Tuning a nanobody against human cytosolic 5'(3')-deoxyribonucleotidase

The target, human cytosolic 5'(3')-deoxyribonucleotidase: MARSVRVLVDMDGVLADFEAGLLRGFRRRFPEEPHVPLEQRRGFLAREQYRALRPDLADKVASVYEAPGFFLDLEPIPGALDAVREMNDLPDTQVFICTSPLLKYHHCVGEKYRWVEQHLGPQFVERIILTRDKTVVLGDLLIDDKDTVRGQEETPSWEHILFTCCHNRHLVLPPTRRRLLSWSDNWREILDSKRGAAQRE

The starting nanobody: EVQLVESGGGLVQAGGSLRLFCAASGFTSDTLFMAWLRQAPGKRREWVALILDDGSASYAKSVKDRFTISRDNAKNTVSLQMNSLKPEDTAIYFCAKLGLDGFIWRLSWGQGTQVTVSS

The two are predicted to dock like this:
Amino acid sequence: MARSVRVLVDMDGVLADFEAGLLRGFRRRFPEEPHVPLEQRRGFLAREQYRALRPDLADKVASVYEAPGFFLDLEPIPGALDAVREMNDLPDTQVFICTSPLLKYHHCVGEKYRWVEQHLGPQFVERIILTRDKTVVLGDLLIDDKDTVRGQEETPSWEHILFTCCHNRHLVLPPTRRRLLSWSDNWREILDSKRGAAQRE
Amino acid sequence: EVQLVESGGGLVQAGGSLRLFCAASGFTSDTLFMAWLRQAPGKRREWVALILDDGSASYAKSVKDRFTISRDNAKNTVSLQMNSLKPEDTAIYFCAKLGLDGFIWRLSWGQGTQVTVSS
Repeated sequence: MARSVRVLVDMDGVLADFEAGLLRGFRRRFPEEPHVPLEQRRGFLAREQYRALRPDLADKVASVYEAPGFFLDLEPIPGALDAVREMNDLPDTQVFICTSPLLKYHHCVGEKYRWVEQHLGPQFVERIILTRDKTVVLGDLLIDDKDTVRGQEETPSWEHILFTCCHNRHLVLPPTRRRLLSWSDNWREILDSKRGAAQRE
Repeated sequence: EVQLVESGGGLVQAGGSLRLFCAASGFTSDTLFMAWLRQAPGKRREWVALILDDGSASYAKSVKDRFTISRDNAKNTVSLQMNSLKPEDTAIYFCAKLGLDGFIWRLSWGQGTQVTVSS
């Protein structure tokens, strides 16, 4: 029985369905433009994939997720809300929502706070960690859909668990890295693997 | 440590006006926004008004055109002018500040001030 296991959970693509929201918004606002279906999404930055398709699409895609209301209206990822609540209710376990703001749209932060309060309640609002550098945040696990998470700290305290989504499904990870296929996957086993490591300290 | 102290709350008749103040002290850092939230008994906390570092403001639909948020950088304060008050505006009003602490933005809260609107 050791100290609490600290689980950092990304918001976009892990709790809130950024990719589906972006595609829906893009098709609604630019119905005559070519789009990238979810199953063809490759790479974390949708803007860069649209730029490669046709350069002028980059700003159009960005205008969708930079618009007021975009983040507030995102639907939850299937199973995410239940999993986060269940995980936080486990003994010796603390869940934090570790997310980054958009550079150019400060209003997205207010919408992210409102989204968490609406879907998870005020207790989880107190668990939000807003940062542009997740490597300096202390934790045992980081559940994040970005293929690599870089920052100032070369050896972050957490193990990155790749959360599977449309843009990273094709990635083959080396044996030393772990992946979570969905919120129906074995996240309890991943947490349990950290309880032994935490006790050795 | 950041300290936020709200003041200006009280009892007011419907249709009246009230101005809330919030003073921030403790440390100086980049402030992304300051905001007012409120919570009525048995209700969810709601975001009422938010003002960014560039002075742009946003409001909940329920208070738009009745409430005005403003900041005074010289005094390190934010205020909320509340006009045409309704009984449903009765709540504890909280000041909040999102400021940069190292590499992490931290949300700080005050203790709140009671606003009661009588019919």

The site combined a helical stretch of the target, around Val109, Tyr113 and Glu117, with a strand running from Ile129 to Thr131. The nanobody covered the helical part with all three CDR loops and framework residues Arg45 and Trp47, while Phe103, Ile104 and Trp105 of CDR3 lay along the strand. Numbering is sequential along each chain and follows no antibody scheme. All structures and binding effects were predicted by computation, not measured.

The first variant had tryptophan in place of Phe103 and asparagine in place of Ile104, and it was expected to hurt binding. Phe103 had touched the target's Val136 and Gln152 and made a backbone hydrogen bond to Thr131, while Ile104 had rested against Ile129. The new residues could not be placed reliably. Polar asparagine may suit Ile129 poorly, but neither replacement was tested alone.

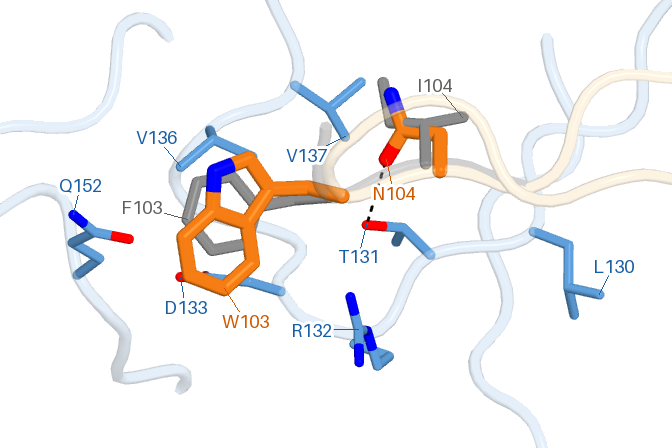
Tryptophan in place of Phe103 and asparagine in place of Ile104, with old side chains gray, new ones orange, and target residues including Thr131, Val136 and Gln152 blue. Here and below, any dashes link polar atoms that lie close in one sampled model; the discussion ignores those that don't recur across predictions.

Threonine in place of Ala57, in CDR2, was expected to make little difference. Alanine had no lasting contact with the target, and the variant's modelled position was uncertain. The starting design remained the current lead.

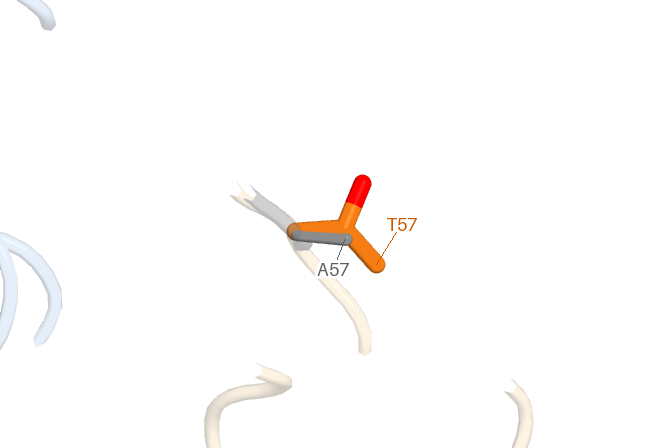
Threonine in place of Ala57, with the old binder overlaid on the new pose.

Asparagine in place of Leu52 in CDR2, together with tyrosine in place of Trp105, was expected to help greatly, and this variant became the current lead. Leu52 had touched the target's His106 and His107, whereas asparagine kept only His106. Trp105 had spread over Pro101, Leu130, Thr131 and Arg132; tyrosine centred on Leu130 and kept the hydrogen bond between their backbones. Elsewhere, the binder's Phe33 and Leu50 reached Gly110 and its Asp53 hydrogen-bonded to His106, although its Arg45 fitted less closely against Glu117. Less bulk may have let the nanobody settle onto the helix, but the credit belonged to the pair.

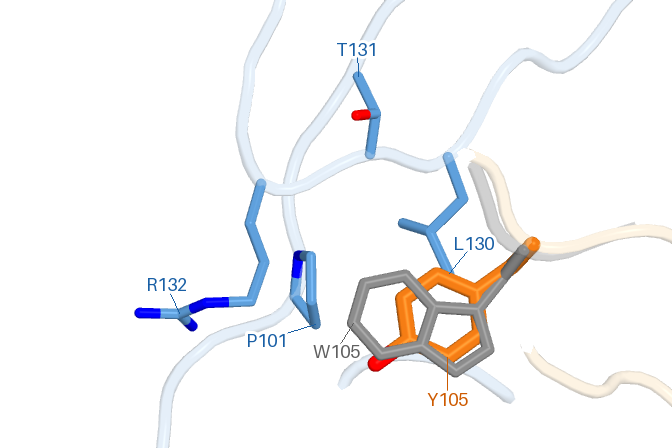
Tyrosine in place of Trp105, beside target Pro101, Leu130, Thr131 and Arg132.

The next variant combined glycine in place of Leu32, in CDR1, with threonine in place of Ala57. It was expected to help, and both replacements were carried forward. Leucine's contact with the target's Val109 disappeared, and neither new residue engaged the target steadily. However, the binder's Leu98 now met Val109, and its Arg44 hydrogen-bonded to the backbone of Gln118, suggesting an indirect benefit.

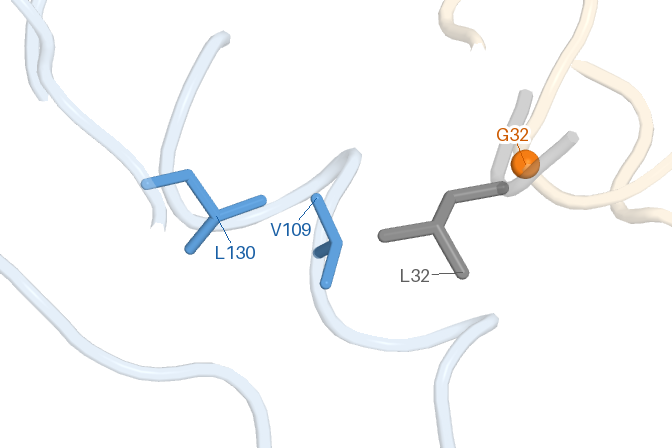
Glycine in place of Leu32, with target Val109 and Leu130.

Isoleucine in place of Leu100, in CDR3, was expected to hurt badly and was dropped. Neither side chain held a contact with the target. Yet the binder's Arg44 lost its hydrogen bonds to the backbones of Glu117 and Gln118, and Arg45 lost its salt bridge to Glu117. New contacts, from Arg44 to the target's Pro122 and from the binder's Tyr105 to Thr131 and Arg132, apparently did not compensate. Isoleucine branches closer to the backbone than leucine and may have reshaped the loop, shifting the whole nanobody.

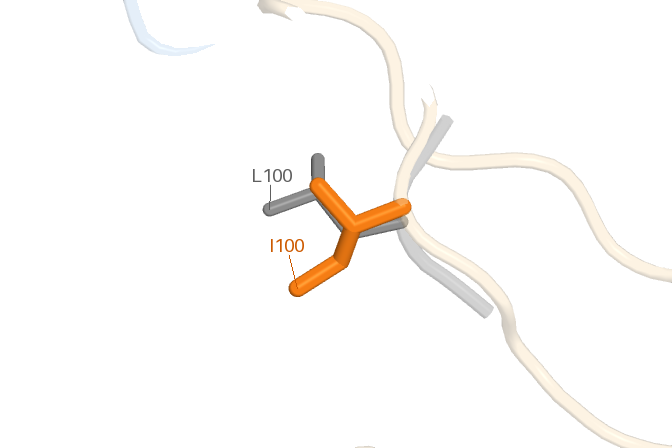
Isoleucine in place of Leu100, with no target residue near enough to show.

With leucine in place of the binder's Tyr105, binding was expected to suffer severely, so tyrosine stayed. It had lain against the target's Pro101 and Leu130, whereas the leucine variant had no dependable placement. This single replacement suggested that hydrophobicity was not enough here and that a flat aromatic ring fitted better.

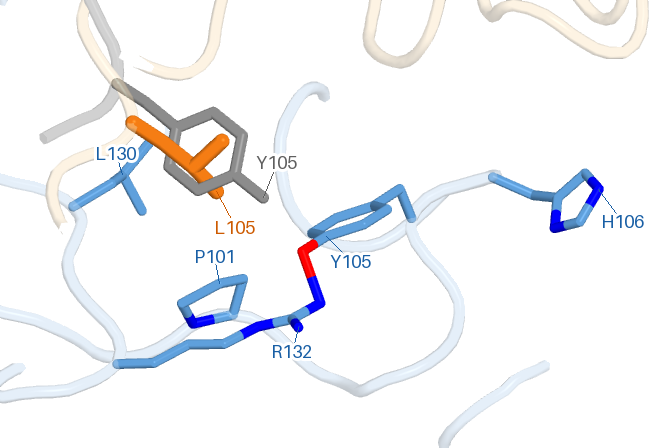
Leucine in place of the binder's Tyr105, with target residues including Pro101, Leu130 and Arg132.

Serine in place of Asp54 in CDR2 and isoleucine in place of Leu107 in CDR3 were together expected to hurt greatly, and the current lead stood. Asp54 had lacked a steady partner, while Leu107 had leaned on the target's Tyr113. Altered branching might have spoiled the fit against that ring, but the new complex was too uncertain to tell.

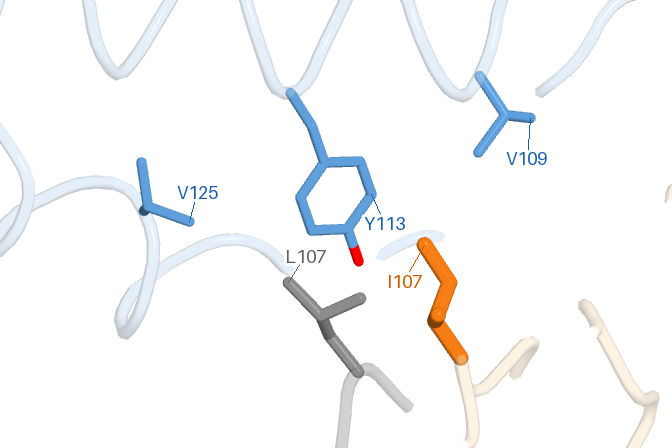
Isoleucine in place of Leu107, with target Val109, Tyr113 and Val125.

Another variant carried tryptophan in place of Phe33, in CDR1, and threonine in place of Phe103. The expected harm was large, and neither was kept. Phe33 had nestled against the target's Val109, Gly110 and Tyr113, while Phe103 had engaged Thr131 and Gln152. No convincing arrangement emerged afterwards. Glycine leaves a shallow hollow on a helix, and the one at Gly110 may accommodate phenylalanine more easily than tryptophan.

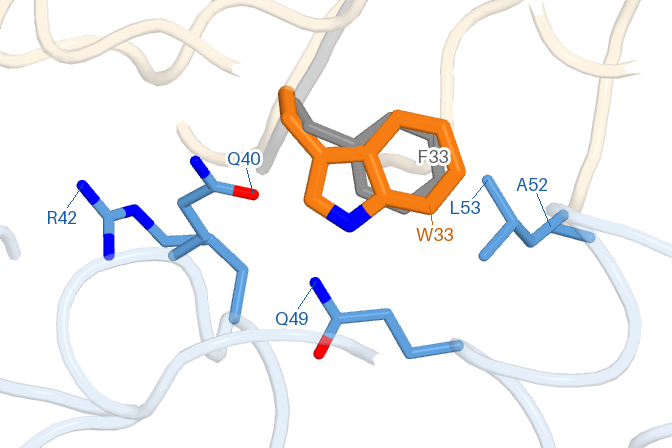
Tryptophan in place of Phe33, with the old binder overlaid on the new pose and target residues including Gln40, Arg42 and Gln49.

Arginine in place of Phe33 with lysine in place of Tyr105 was expected to hurt severely and was discarded. Two rings that had covered largely nonpolar target surface, around Val109 and Leu130, became flexible, charged chains whose positions were unresolved. The cost of burying charge was a plausible cause.

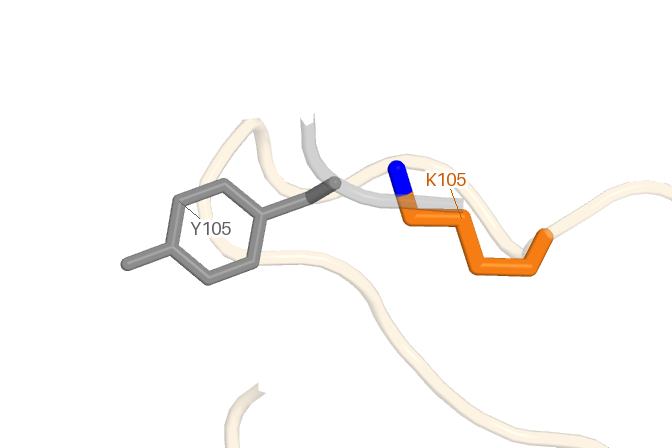
Lysine in place of Tyr105, with the old binder overlaid on the new pose.

Serine in place of Gly99, in CDR3, was expected to help, and it joined the current lead. Neither residue touched the target consistently, and the binder's Leu98 lost its contact with Val109, so the contacts did not explain the gain. Serine allows fewer backbone conformations than glycine and may have steadied the loop.

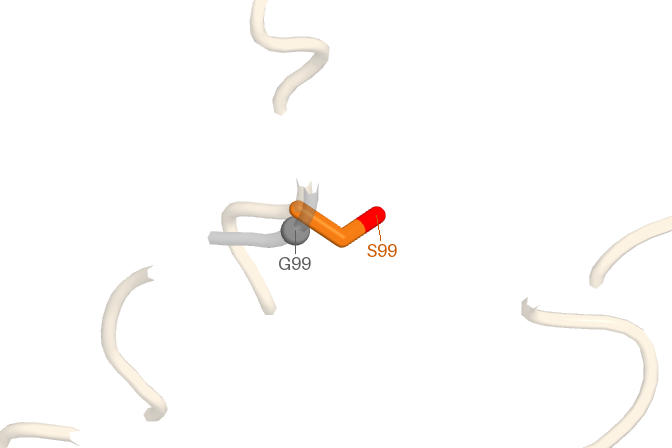
Serine in place of Gly99, with no target residue near enough to show.

Next came leucine in place of Gly32 and lysine in place of Phe103, a pair that was expected to help and was retained. Glycine had only grazed the target's own Tyr105, while the restored leucine met Val109 again. Lysine preserved the backbone hydrogen bond to the target's Thr131 and the contact with Val136, and added a hydrogen bond to Gln152. Its hydrocarbon stem and polar tip seemed suited to this mixed surface, although either replacement could have driven the gain.

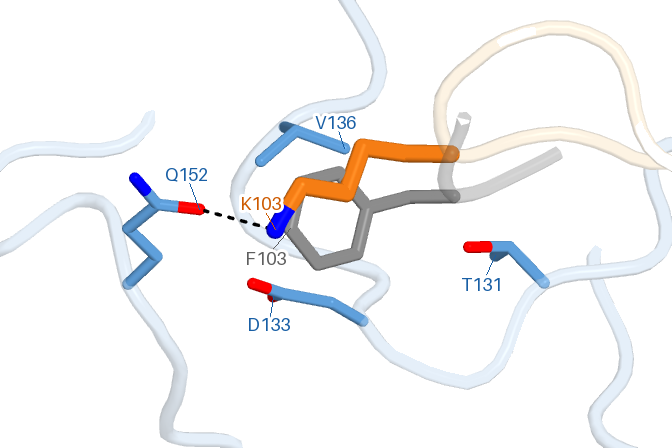
Lysine in place of Phe103, with target Thr131, Asp133, Val136 and Gln152.

Lysine in place of Phe33, paired with tyrosine in place of Asp53 in CDR2, was expected to do great harm, leaving the current lead unchanged. Asp53 had by then only brushed the target's His106, whereas Phe33 still covered the patch around Gly110. Losing that ring seemed the likelier cause, though neither new residue could be located with confidence.

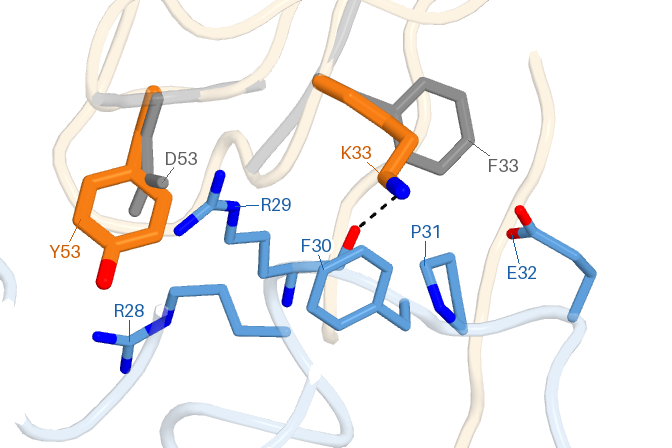
Lysine in place of Phe33 and tyrosine in place of Asp53, with the old binder overlaid on the new pose and target Arg28 to Glu32.

A variant with leucine in place of Phe33 and glycine in place of Ser56, in CDR2, was expected to hurt badly and was set aside. Ser56 had made only glancing contact with the target's His107, and the new binding geometry was unreliable. Leucine may not have matched the ring's fit around Gly110, or glycine may have loosened CDR2.

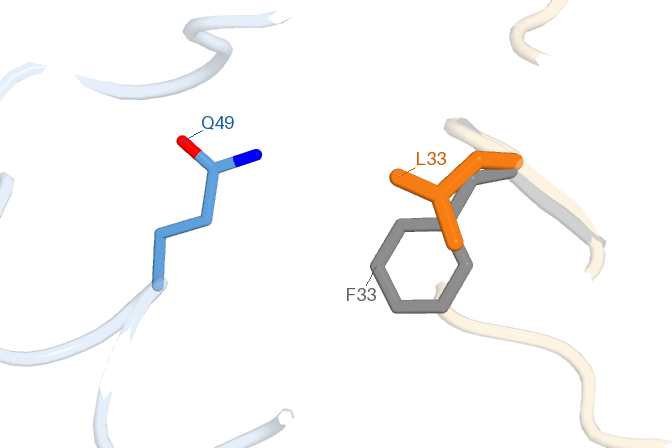
Leucine in place of Phe33, with the old binder overlaid on the new pose and target Gln49.

Arginine in place of Lys103 and leucine in place of Ile104 were expected to leave binding about the same and were not adopted. Leucine maintained the contact with the target's Ile129, while arginine merely skimmed Thr131, Val136 and Gln152. Lysine's hydrogen bonds therefore did not appear essential.

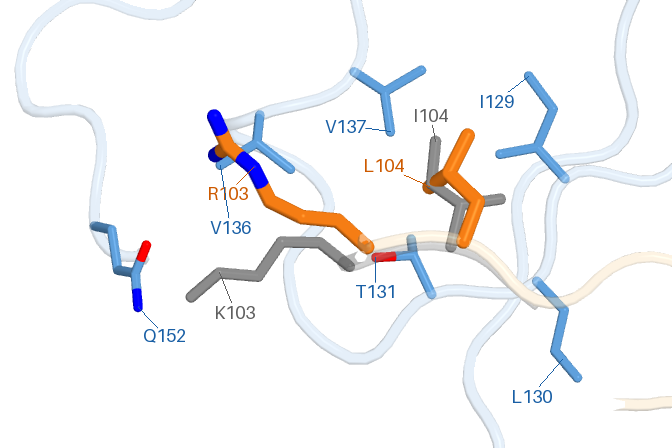
Arginine in place of Lys103 and leucine in place of Ile104, with target residues including Ile129, Thr131, Val136 and Gln152.

The best design overall differed from the start by Asn52, Thr57, Ser99, Lys103 and Tyr105. Its interface was modelled confidently, and it was predicted to bind far better than the starting nanobody.

Its sequence: EVQLVESGGGLVQAGGSLRLFCAASGFTSDTLFMAWLRQAPGKRREWVALINDDGSTSYAKSVKDRFTISRDNAKNTVSLQMNSLKPEDTAIYFCAKLSLDGKIYRLSWGQGTQVTVSS

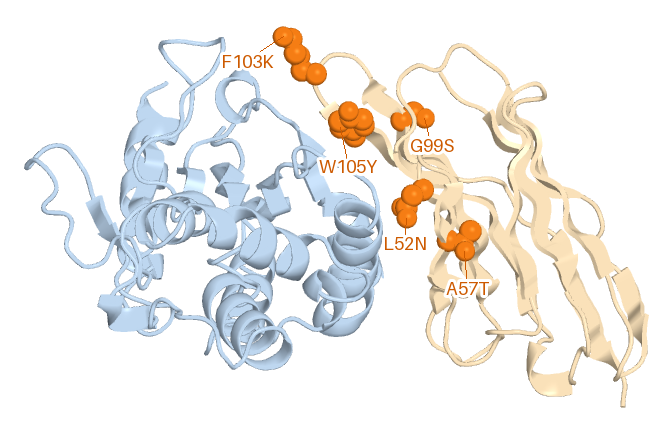
The whole final complex, with the target pale blue, the binder pale orange and side chains that differ from the start as orange spheres.

The predictions favored a binder that covered the target's Val109, Gly110 and Tyr113 with hydrophobic side chains, supplied by Leu32, Phe33, Trp47, Leu50, Leu98 and Leu107, while framework Arg44 and Arg45 made polar links to Glu117 and Gln118. Along the strand, they favored tyrosine at binder position 105, an aliphatic residue at 104 and a long, polar-tipped residue at 103. Asparagine at 52, introduced alongside that tyrosine, and serine at 99 also fared well.

The predictions argued against leucine at 105 and isoleucine at 100, even though position 100 lay outside the contact surface. Every variant that replaced Phe33 or Leu107 also fared much worse, although each carried a second replacement, so the cautious choice was to preserve both.